# Substitutions in a nanobody modelled against a Bacillus nucleotidyltransferase

The starting design is a 114-residue nanobody (VHH) modelled against a nucleotidyltransferase from the Bacillus cereus group.

Target sequence, possibly a single domain of the protein: MPRIKKIGRFCPIDDEGYIINDAHIDKIQPIFMEVIQEIKNTCCEMLQDDLHSIYIRGSIPRGIGIEGIADIDVIILVRKDPNLIDLSWRKKLEVQSLQQFNCISGVELSFHSEKEVVNSKSFSFIGFMIRTHGICLFGEDVKLSLPKYKVSQDLAYEHLIQLRKQIGQARKELIHNKGVEDIADCCRWIMKIIIRAGLALTIDREGTYSRDLYPAYVLFSKYFPEQEKNMRKALQYVIEPINDINEILLFLNTFGEWLIERAEGNSSYL

Starting nanobody: QVQLVESGGGLVQVGGSLRLSCVVSGSIPRIYDIGWYRQAPGKRREMVADINNNGLIFYAGSVKGRFTISRDNAKKTSYLQMNNVKPEDTGVYYCRLNSKGAYWGQGTQVTVSS

In silico complex, binder last:
């Protein structure tokens, strides 16, 4: 019997097929409020005039964050190319937050040009996440400047386009990293990518989406039942990451490669 | 260039109520959060409540349900209504304005007596 908790849900969709954002400030448990505020305040102090706006997304603003397990996921919009901004303080903030706050297991800060997100002529995954999964913590909320979003092939493509490169990067990190924590972090990171790529292969059949890993596993397993055990294993590796490099590499070289071939349309003539 | 002046502190009995005010003046940013922090003797300053420019409100778990933060943008004033106060609420209460950095008031003492 899997040790998987059946947590999460598919995105709610309105009568016209648009994804409804179910995140809300009132869903955030009090234990997370202080760390969220400290991250927001530090971003404001460090970015100054470069800062446009700050958003939180993920399990916590949707009311399903688990104390001690949940990550803080923050999208920061800035007024110029992030590569032109000194962001060297980011890693320190991430580490200090974990040391100070036992209620969380990770902090992810991602920085994006406000102009590129809001004025994009093509699909913007960051715009999608802000509109459909985020709430504004600070600044001018761009949500109403963004389009409404449907579950689309552009969304699926975002999870598939980099899959080969991402699995390749995970292999490099596993081979070159020596620390138990670095190996476990890599395991967790790549297995999340694998699960979401698996969901992306189902989007044209169901027209539904989720950032939550259990719903993604369920939907993938419905359409790829012969691969259910492999995707279940990926989900177990996220919940309890392992430190056995050879076991992780074997999984990437087998199920990972199967997934890459499906993602790239490298069909077998089966 | 931004000045914050707190008022309304003082002595209050356990279970009682107190209302703090913070008046903001000077070169006030167009977009800012305003909130209240407190510091008991020998302890670090902690967040009590914050209200952002979009009206979103954050409370520390220790005060949620007992304290209410509000802001009056026309008066450039933030209020902290403290109800059902407890001895652990004793401390210096600081108004904080956050924009492209933090501005702090001088603080106002709140003392909860039994």
């Amino acid at each position: 019997m899997p040790r998987i908790k059946k947590i999460g849900r598919f995105c709610p969709i309105d009568d016209e097929g648009y994804i409804i954002n179910d995140a809300h400030i009132d869903k955030i448990q009090p234990i997370f409020m202080e760390v969220i505020q400290e991250i927001k305040n530090t971003c404001c102090e460090m970015l100054q005039d470069d800062l446009h706006s700050i958003y939180i997304r993920g399990s916590i603003p949707r009311g399903i964050g688990i104390e001690g397990i949940a990550d803080i996921d923050v999208i920061i919009l800035v007024r110029k190319d992030p590569n032109l901004i000194d962001l060297s303080w980011r890693k320190k903030l991430e580490v200090q937050s974990l040391q100070q706050f036992n209620c969380i297991s990770g902090v992810e800060l991602s920085f994006h040009s406000e102009k590129e997100v809001v004025n994009s002529k093509s699909f913007s995954f960051i715009g999608f996440m802000i509109r459909t999964h985020g709430i504004c913590l600070f600044g001018e909320d761009v949500k109403l400047s963004l389009p409404k979003y449907k579950v689309s092939q552009d969304l699926a493509y975002e999870h598939l386009i980099q899959l080969r490169k991402q699995i390749g990067q995970a292999r490099k990190e596993l081979i070159h990293n020596k620390g138990v924590e670095d190996i476990a972090d890599c395991c967790r990171w790549i297995m999340k990518i694998i699960i979401r790529a698996g969901l992306a292969l189902t989007i044209d059949r169901e027209g539904t989406y989720s950032r939550d890993l259990y719903p993604a596993y369920v939907l993938f397993s419905k359409y790829f039942p012969e691969q259910e055990k492999n995707m279940r294993k990926a989900l177990q590796y996220v919940i309890e990451p392992i430190n056995d490099i050879n076991e992780i590499l074997l999984f990437l070289n087998t199920f990972g490669e199967w997934l890459i071939e499906r993602a790239e349309g490298n069909s077998s003539y089966l | 260039q931004v000045q914050l002046v707190e008022s309304g502190g003082g002595l209050v009995q356990v279970g009682g109520s107190l209302r703090l005010s913070c008046v903001v003046s000077g070169s006030i940013p167009r977009i800012y959060d305003i909130g209240w922090y407190r510091q008991a003797p020998g302890k670090r300053r902690e967040m009590v409540a914050d209200i952002n420019n979009n009206g979103l409100i954050f409370y520390a778990g220790s005060v949620k349900g007992r304290f209410t933060i509000s802001r009056d943008n026309a008066k450039k004033t933030s209020y902290l209504q403290m109800n059902n106060v407890k001895p652990e609420d004793t401390g210096v209460y600081y108004c904080r304005l956050n924009s492209k950095g933090a501005y702090w008031g001088q603080g106002t003492q709140v003392t909860v007596s039994s």

Residues are numbered sequentially along each chain, without an antibody numbering scheme. All structures and changes in binding are computer predictions, not laboratory measurements.

The nanobody sits across a helical surface and a neighboring strand. In CDR1, R30 and D33 form salt bridges with target E140 and K40, while I31 rests against target F138 and E140. In CDR2, D50 engages target Q37 and K40, N52 and N53 hydrogen-bond to the backbone of target L137 and G139, and F58 covers target I25, M33, Q37 and L137. Framework Y37 and CDR3 R96 hydrogen-bond to target N41, and CDR3 K100 reaches the target loop at Q48 and D49.

Each design modifies the current lead, initially this starting sequence, and is compared with it. Substitutions always refer to the nanobody.

## 1. N98->K and S99->M

With N98->K and S99->M in CDR3, predicted binding is reduced. The original residues only graze the target, both near C44 and F138. The variant has no reliable pose, so its contacts are unknown, but the longer side chains may be hard to accommodate. The starting design remains the lead.

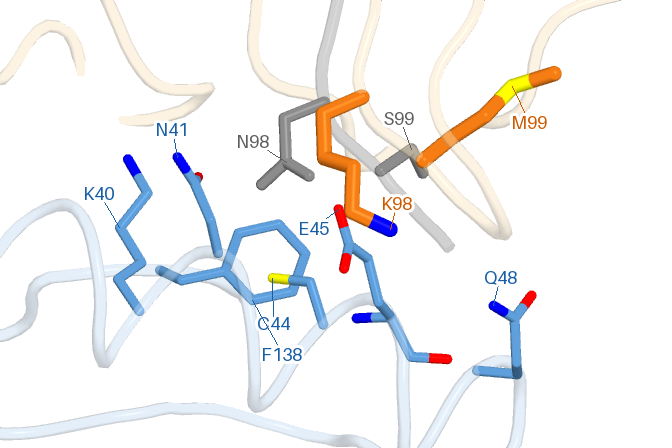
N98->K and S99->M near target N41, C44 and F138, with old side chains gray, new ones orange and target residues blue. Throughout, dashed lines are the polar contacts of just the one model drawn; some don't hold up in repeat predictions, and the text doesn't count them.

## 2. N52->S and R96->K

Pairing N52->S in CDR2 with R96->K in CDR3 is computed to be unfavorable. In the lead, N52 hydrogen-bonds to the backbone of target L137, and R96 to target N41. No placement of the variant is convincing. Both replacements are conservative but shorter, and may miss those partners. Neither is kept.

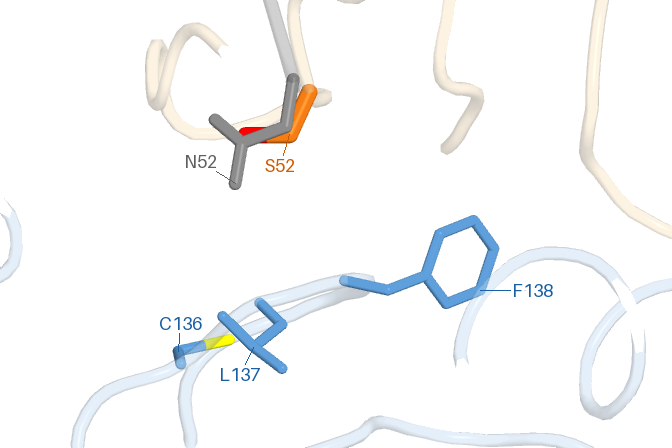
N52->S beside target C136, L137 and F138.

## 3. L56->V

L56->V in CDR2 gives a large predicted gain. Leucine only brushes target I25 and C136, whereas valine packs against I25. Nanobody N52 gains a hydrogen bond to the backbone of target C136, while N53 loses its bond to target G139. The compact, branched side chain may let CDR2 settle better against the hydrophobic I25 and the strand. This design becomes the current lead.

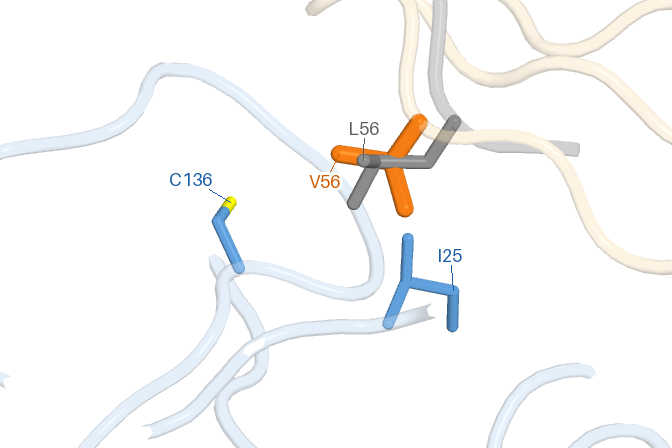
L56->V with target I25 and C136.

## 4. F58->K and N98->L

Combining F58->K in CDR2 with N98->L in CDR3 sharply reduces predicted binding. F58 covers the largely nonpolar patch of target I25, M33, Q37 and L137, while N98 lies loosely beside target N41, C44 and F138. The variant cannot be placed with confidence. A charge on that patch is a plausible cost, although the leucine may also contribute. The lead stands.

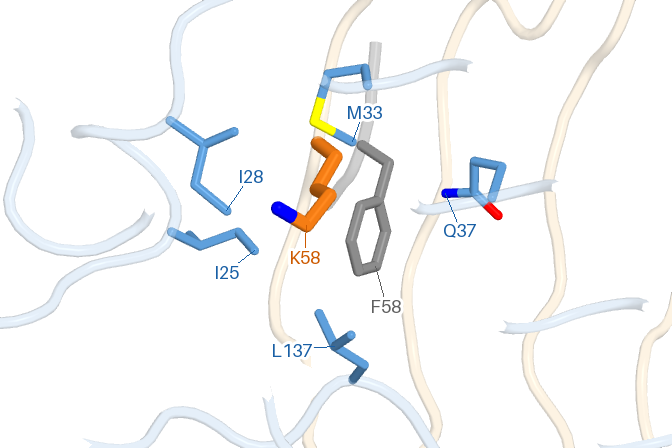
F58->K facing target I25, M33, Q37 and L137.

## 5. N98->T and K100->Y

The CDR3 substitutions N98->T and K100->Y produce a large predicted loss. N98 has little contact in the lead, but K100 forms a salt bridge with target D49 and a backbone hydrogen bond with target Q48. Tyrosine cannot supply that charge, though with no dependable pose the two effects cannot be separated. Both are discarded.

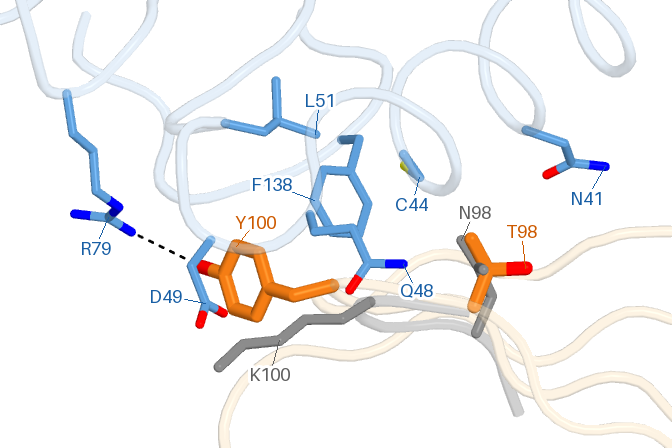
N98->T and K100->Y near target N41, C44, Q48 and D49.

## 6. N54->Y

N54->Y, alone in CDR2, is computed to be strongly unfavorable. In the lead, N54 hydrogen-bonds to the backbone of target G139. The variant has no credible pose, which suggests that a bulky ring cannot replace a small amide so close to the target's main chain. N54 stays.

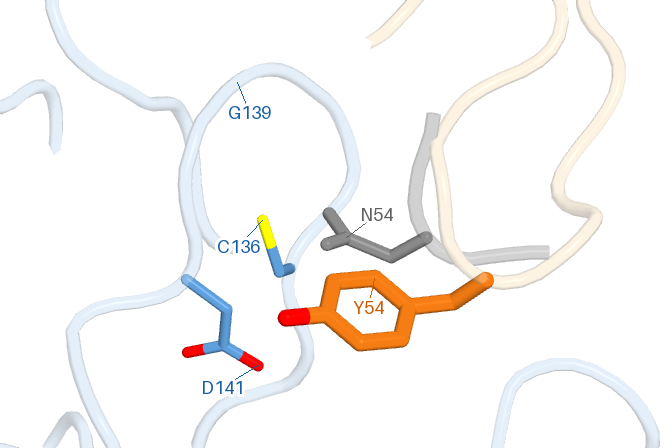
N54->Y near target C136, G139 and D141.

## 7. I31->F and F58->G

With I31->F in CDR1 and F58->G in CDR2, predicted binding is greatly reduced. In the lead, I31 rests on target G139 and E140, and F58 on the patch around target I25 and M33. The variant's placement is uncertain. Glycine leaves no side chain to cover that patch, a likely cost, but the phenylalanine's own effect is unresolved. The lead is retained.

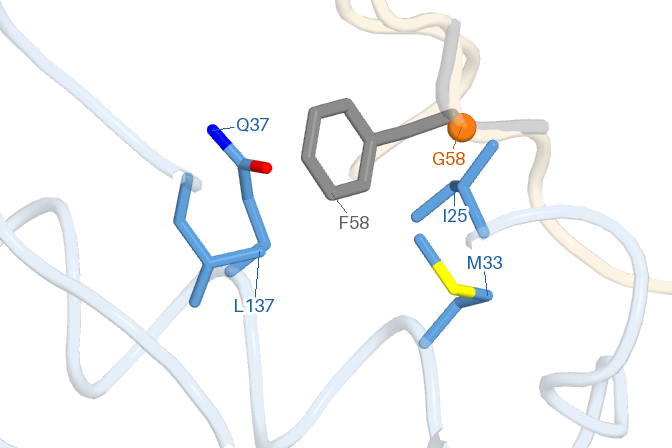
F58->G opposite target I25, M33, Q37 and L137.

## 8. D50->S and V56->P

D50->S and V56->P, both in CDR2, bring a predicted loss. Serine hydrogen-bonds to target Q37 but gives up the aspartate's salt bridge with target K40. Proline, like valine, packs against target I25. Nanobody N53 regains its bond to target G139, and N52 loses its bond to target C136. The missing charge or a proline-constrained loop could be responsible, and neither substitution carries forward.

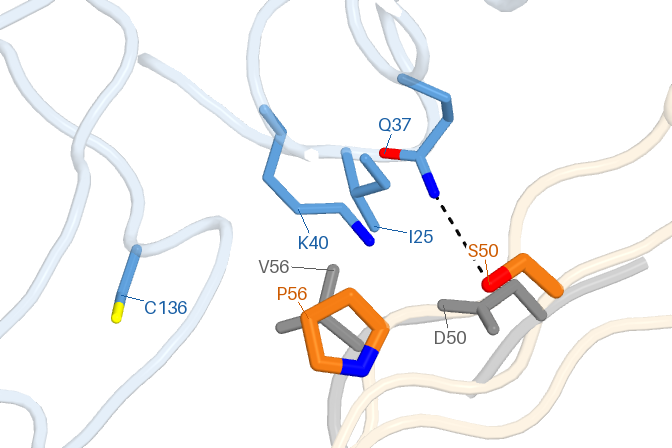
D50->S and V56->P with target I25, Q37, K40 and C136.

## 9. I31->F and F58->M

When I31->F in CDR1 accompanies F58->M in CDR2, predicted binding is greatly improved. F31 keeps the contact with target E140 but not G139, and M58 keeps target I25, M33 and Q37 but not L137. Nanobody Y37 and D50 gain hydrogen bonds to target Q37, and D50 also packs against it.

Elsewhere, R30 loses its salt bridge with target E140, and K100 its backbone bond to target Q48. R96 trades its earlier hydrogen bond to target N41 for one to that residue's backbone, and pairs with target E45.

This design differs from design 7 only at position 58, so methionine is clearly preferred to glycine there. Its flexible, nonpolar chain may cover the patch while letting neighbors approach target Q37. The gain over the lead cannot be divided between the substitutions, and both pass into the new lead.

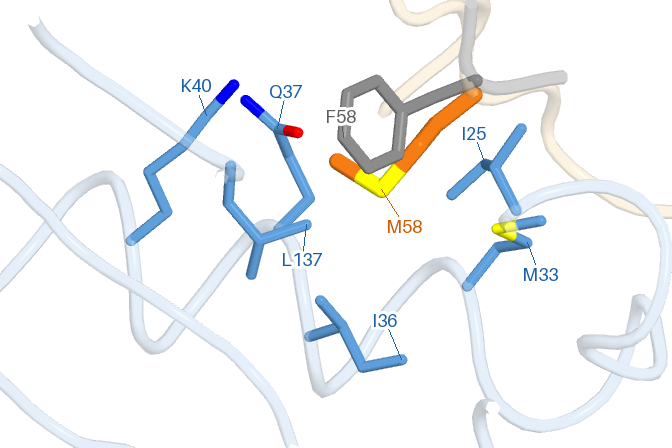
F58->M with target I25, M33, Q37 and L137.

## 10. V56->R and K100->R

Introducing V56->R in CDR2 and K100->R in CDR3 leads to a large predicted loss. In the lead, V56 packs against target I25 and K100 against target D49. No trustworthy pose emerges. Position 100 keeps its charge, so a long, charged residue facing I25 is the likelier problem, although it is not tested alone. The lead is unchanged.

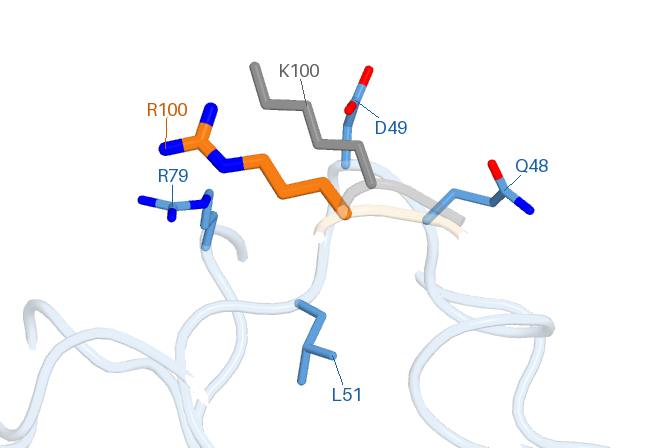
K100->R near target Q48, D49, L51 and R79.

## 11. R96->T and K100->Y

Together, R96->T and K100->Y in CDR3 are computed to be highly unfavorable. R96 spans target N41 and E45, bonding to the backbone of the first and the charge of the second, while K100 touches target D49. The variant has no clear binding position. Removing both positive charges plausibly weakens attraction to this acidic region. Neither is adopted.

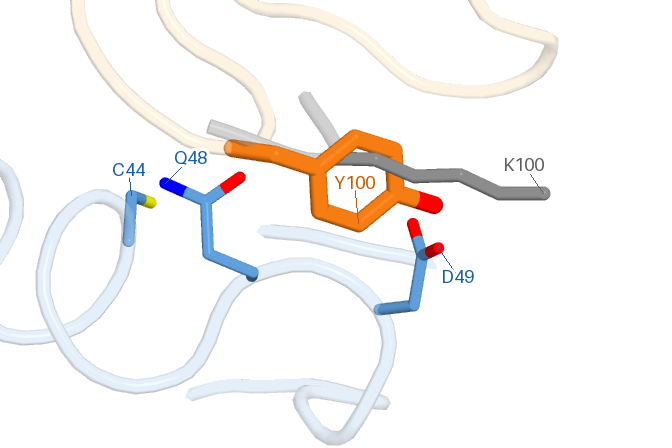
K100->Y near target C44, Q48 and D49.

## 12. D33->N and S99->R

For D33->N in CDR1 with S99->R in CDR3, predicted binding is markedly reduced. N33 still packs against target F138, but exchanges the salt bridge with target K40 for a hydrogen bond to the backbone of target L137. Where S99 made little contact, R99 forms a salt bridge with target D49, as K100 now does too.

Nanobody F31 gains contact with target G139, but N52 loses its backbone partner at target L137, and R96 loses its bond to target N41 and its packing against E45. The new contacts appear to come at the expense of more useful ones. The lead stands.

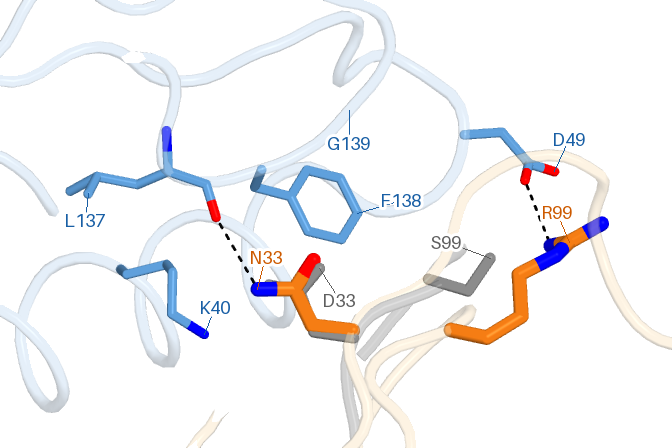
D33->N and S99->R with target K40, D49, L137 and F138.

## 13. D33->G and R96->D

D33->G in CDR1 and R96->D in CDR3 cause a steep predicted loss. The variant lacks a reliable pose. Glycine has no side chain to reach target K40 or F138, and aspartate puts a negative charge where arginine paired with target E45, probably causing repulsion. Both are dropped.

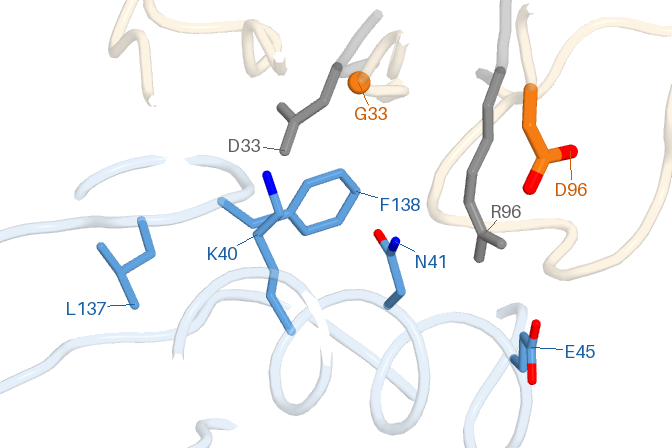
D33->G and R96->D near target K40, N41, E45 and F138.

## 14. F31->R and M58->N

With F31->R in CDR1 and M58->N in CDR2, predicted binding is far weaker. In the lead, F31 lies against target E140, and M58 against target I25, M33 and Q37. Arginine could in principle pair with E140, but no confident placement supports this. A short, polar asparagine probably suits the nonpolar patch poorly. The lead is kept.

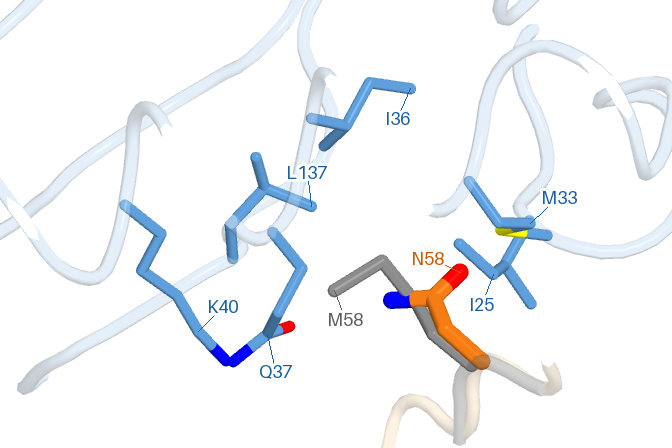
M58->N, laid onto the earlier design's pose, near target I25, M33, Q37 and L137.

## 15. D50->Q and Y59->W

The CDR2 pair D50->Q and Y59->W is computed to be unfavorable. Glutamine retains a hydrogen bond to target Q37 but loses the packing there and the salt bridge with target K40. Tryptophan, like tyrosine, only skims target M33. Nanobody F31 and K100 gain contacts with target G139 and Q48, respectively, while Y37 and R96 lose their hydrogen bonds to target N41. As in design 8, the loss accompanies a neutral residue at position 50, suggesting that the charge matters. The lead does not change.

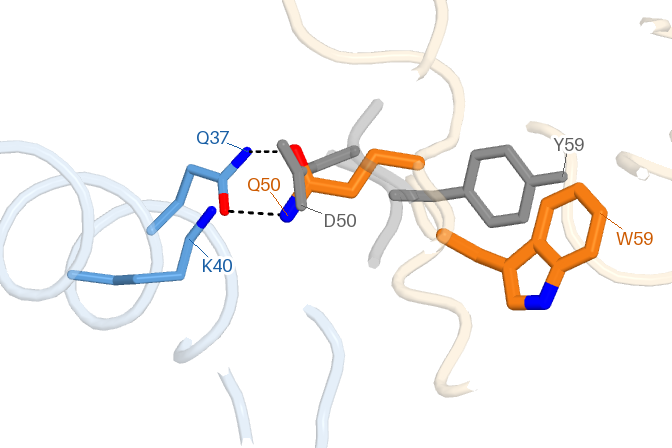
D50->Q and Y59->W with target Q37 and K40.

## 16. D33->S and N53->S

With D33->S in CDR1 and N53->S in CDR2, predicted binding is improved. S33 hydrogen-bonds to target K40, replacing the aspartate's salt bridge and its packing against target F138. N53 has no consistent contact, and S53 only grazes target G139, which nanobody F31 now packs against. Smaller side chains may allow a closer fit while D50 supplies the charge for K40, but the contacts do not show which substitution helps. Both are kept.

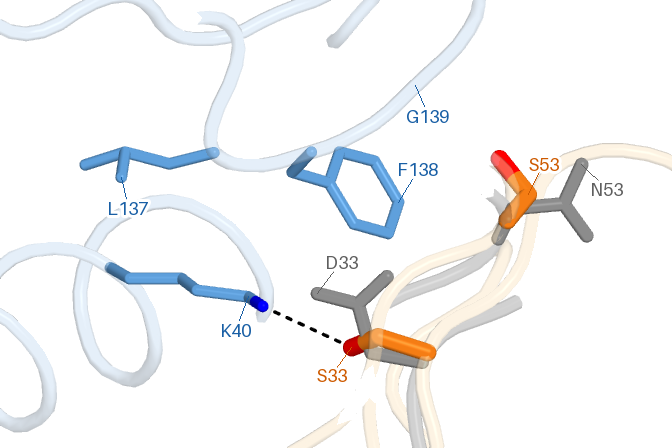
D33->S and N53->S with target K40, L137, F138 and G139.

## Final design and the target's preferences

Design 16 is the best overall, carrying I31->F, D33->S, N53->S, L56->V and F58->M. Its predicted binding is far better than that of the starting design, and its interface is modelled with confidence.

Final nanobody: QVQLVESGGGLVQVGGSLRLSCVVSGSIPRFYSIGWYRQAPGKRREMVADINSNGVIMYAGSVKGRFTISRDNAKKTSYLQMNNVKPEDTGVYYCRLNSKGAYWGQGTQVTVSS

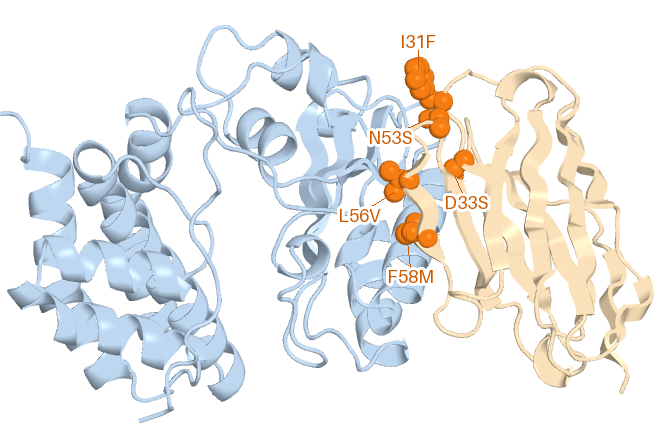
The final complex, with the target pale blue, the nanobody pale orange and side chains that differ from the start as orange spheres.

The predictions favor moderately sized nonpolar residues over target I25 and M33, supplied by nanobody V56 and M58. Along the target backbone at C136, L137 and G139, they favor the small amides of N52 and N54, with F31 resting on target G139 and E140.

The helical face appears to want complementary polar groups. Nanobody D50 pairs with target K40 and bonds to Q37, S33 offers K40 a hydroxyl, and Y37 bonds to target Q37 and N41. R96 spans target N41 and E45, N98 bonds to target N41 and packs against C44 and F138, and K100 touches target D49. Framework M47 lies against target E34 and Q37, while E46 is close to the like-charged target E34, a possible liability that remains untested.

The predictions argue against charge at nanobody positions 56 and 58, glycine or asparagine at 58, a bulky ring at 54, a neutral residue at 50 and replacement of R96. Only the substitutions at 54 and 56 in designs 6 and 3 are tested singly, so the other preferences are inferred from pairs.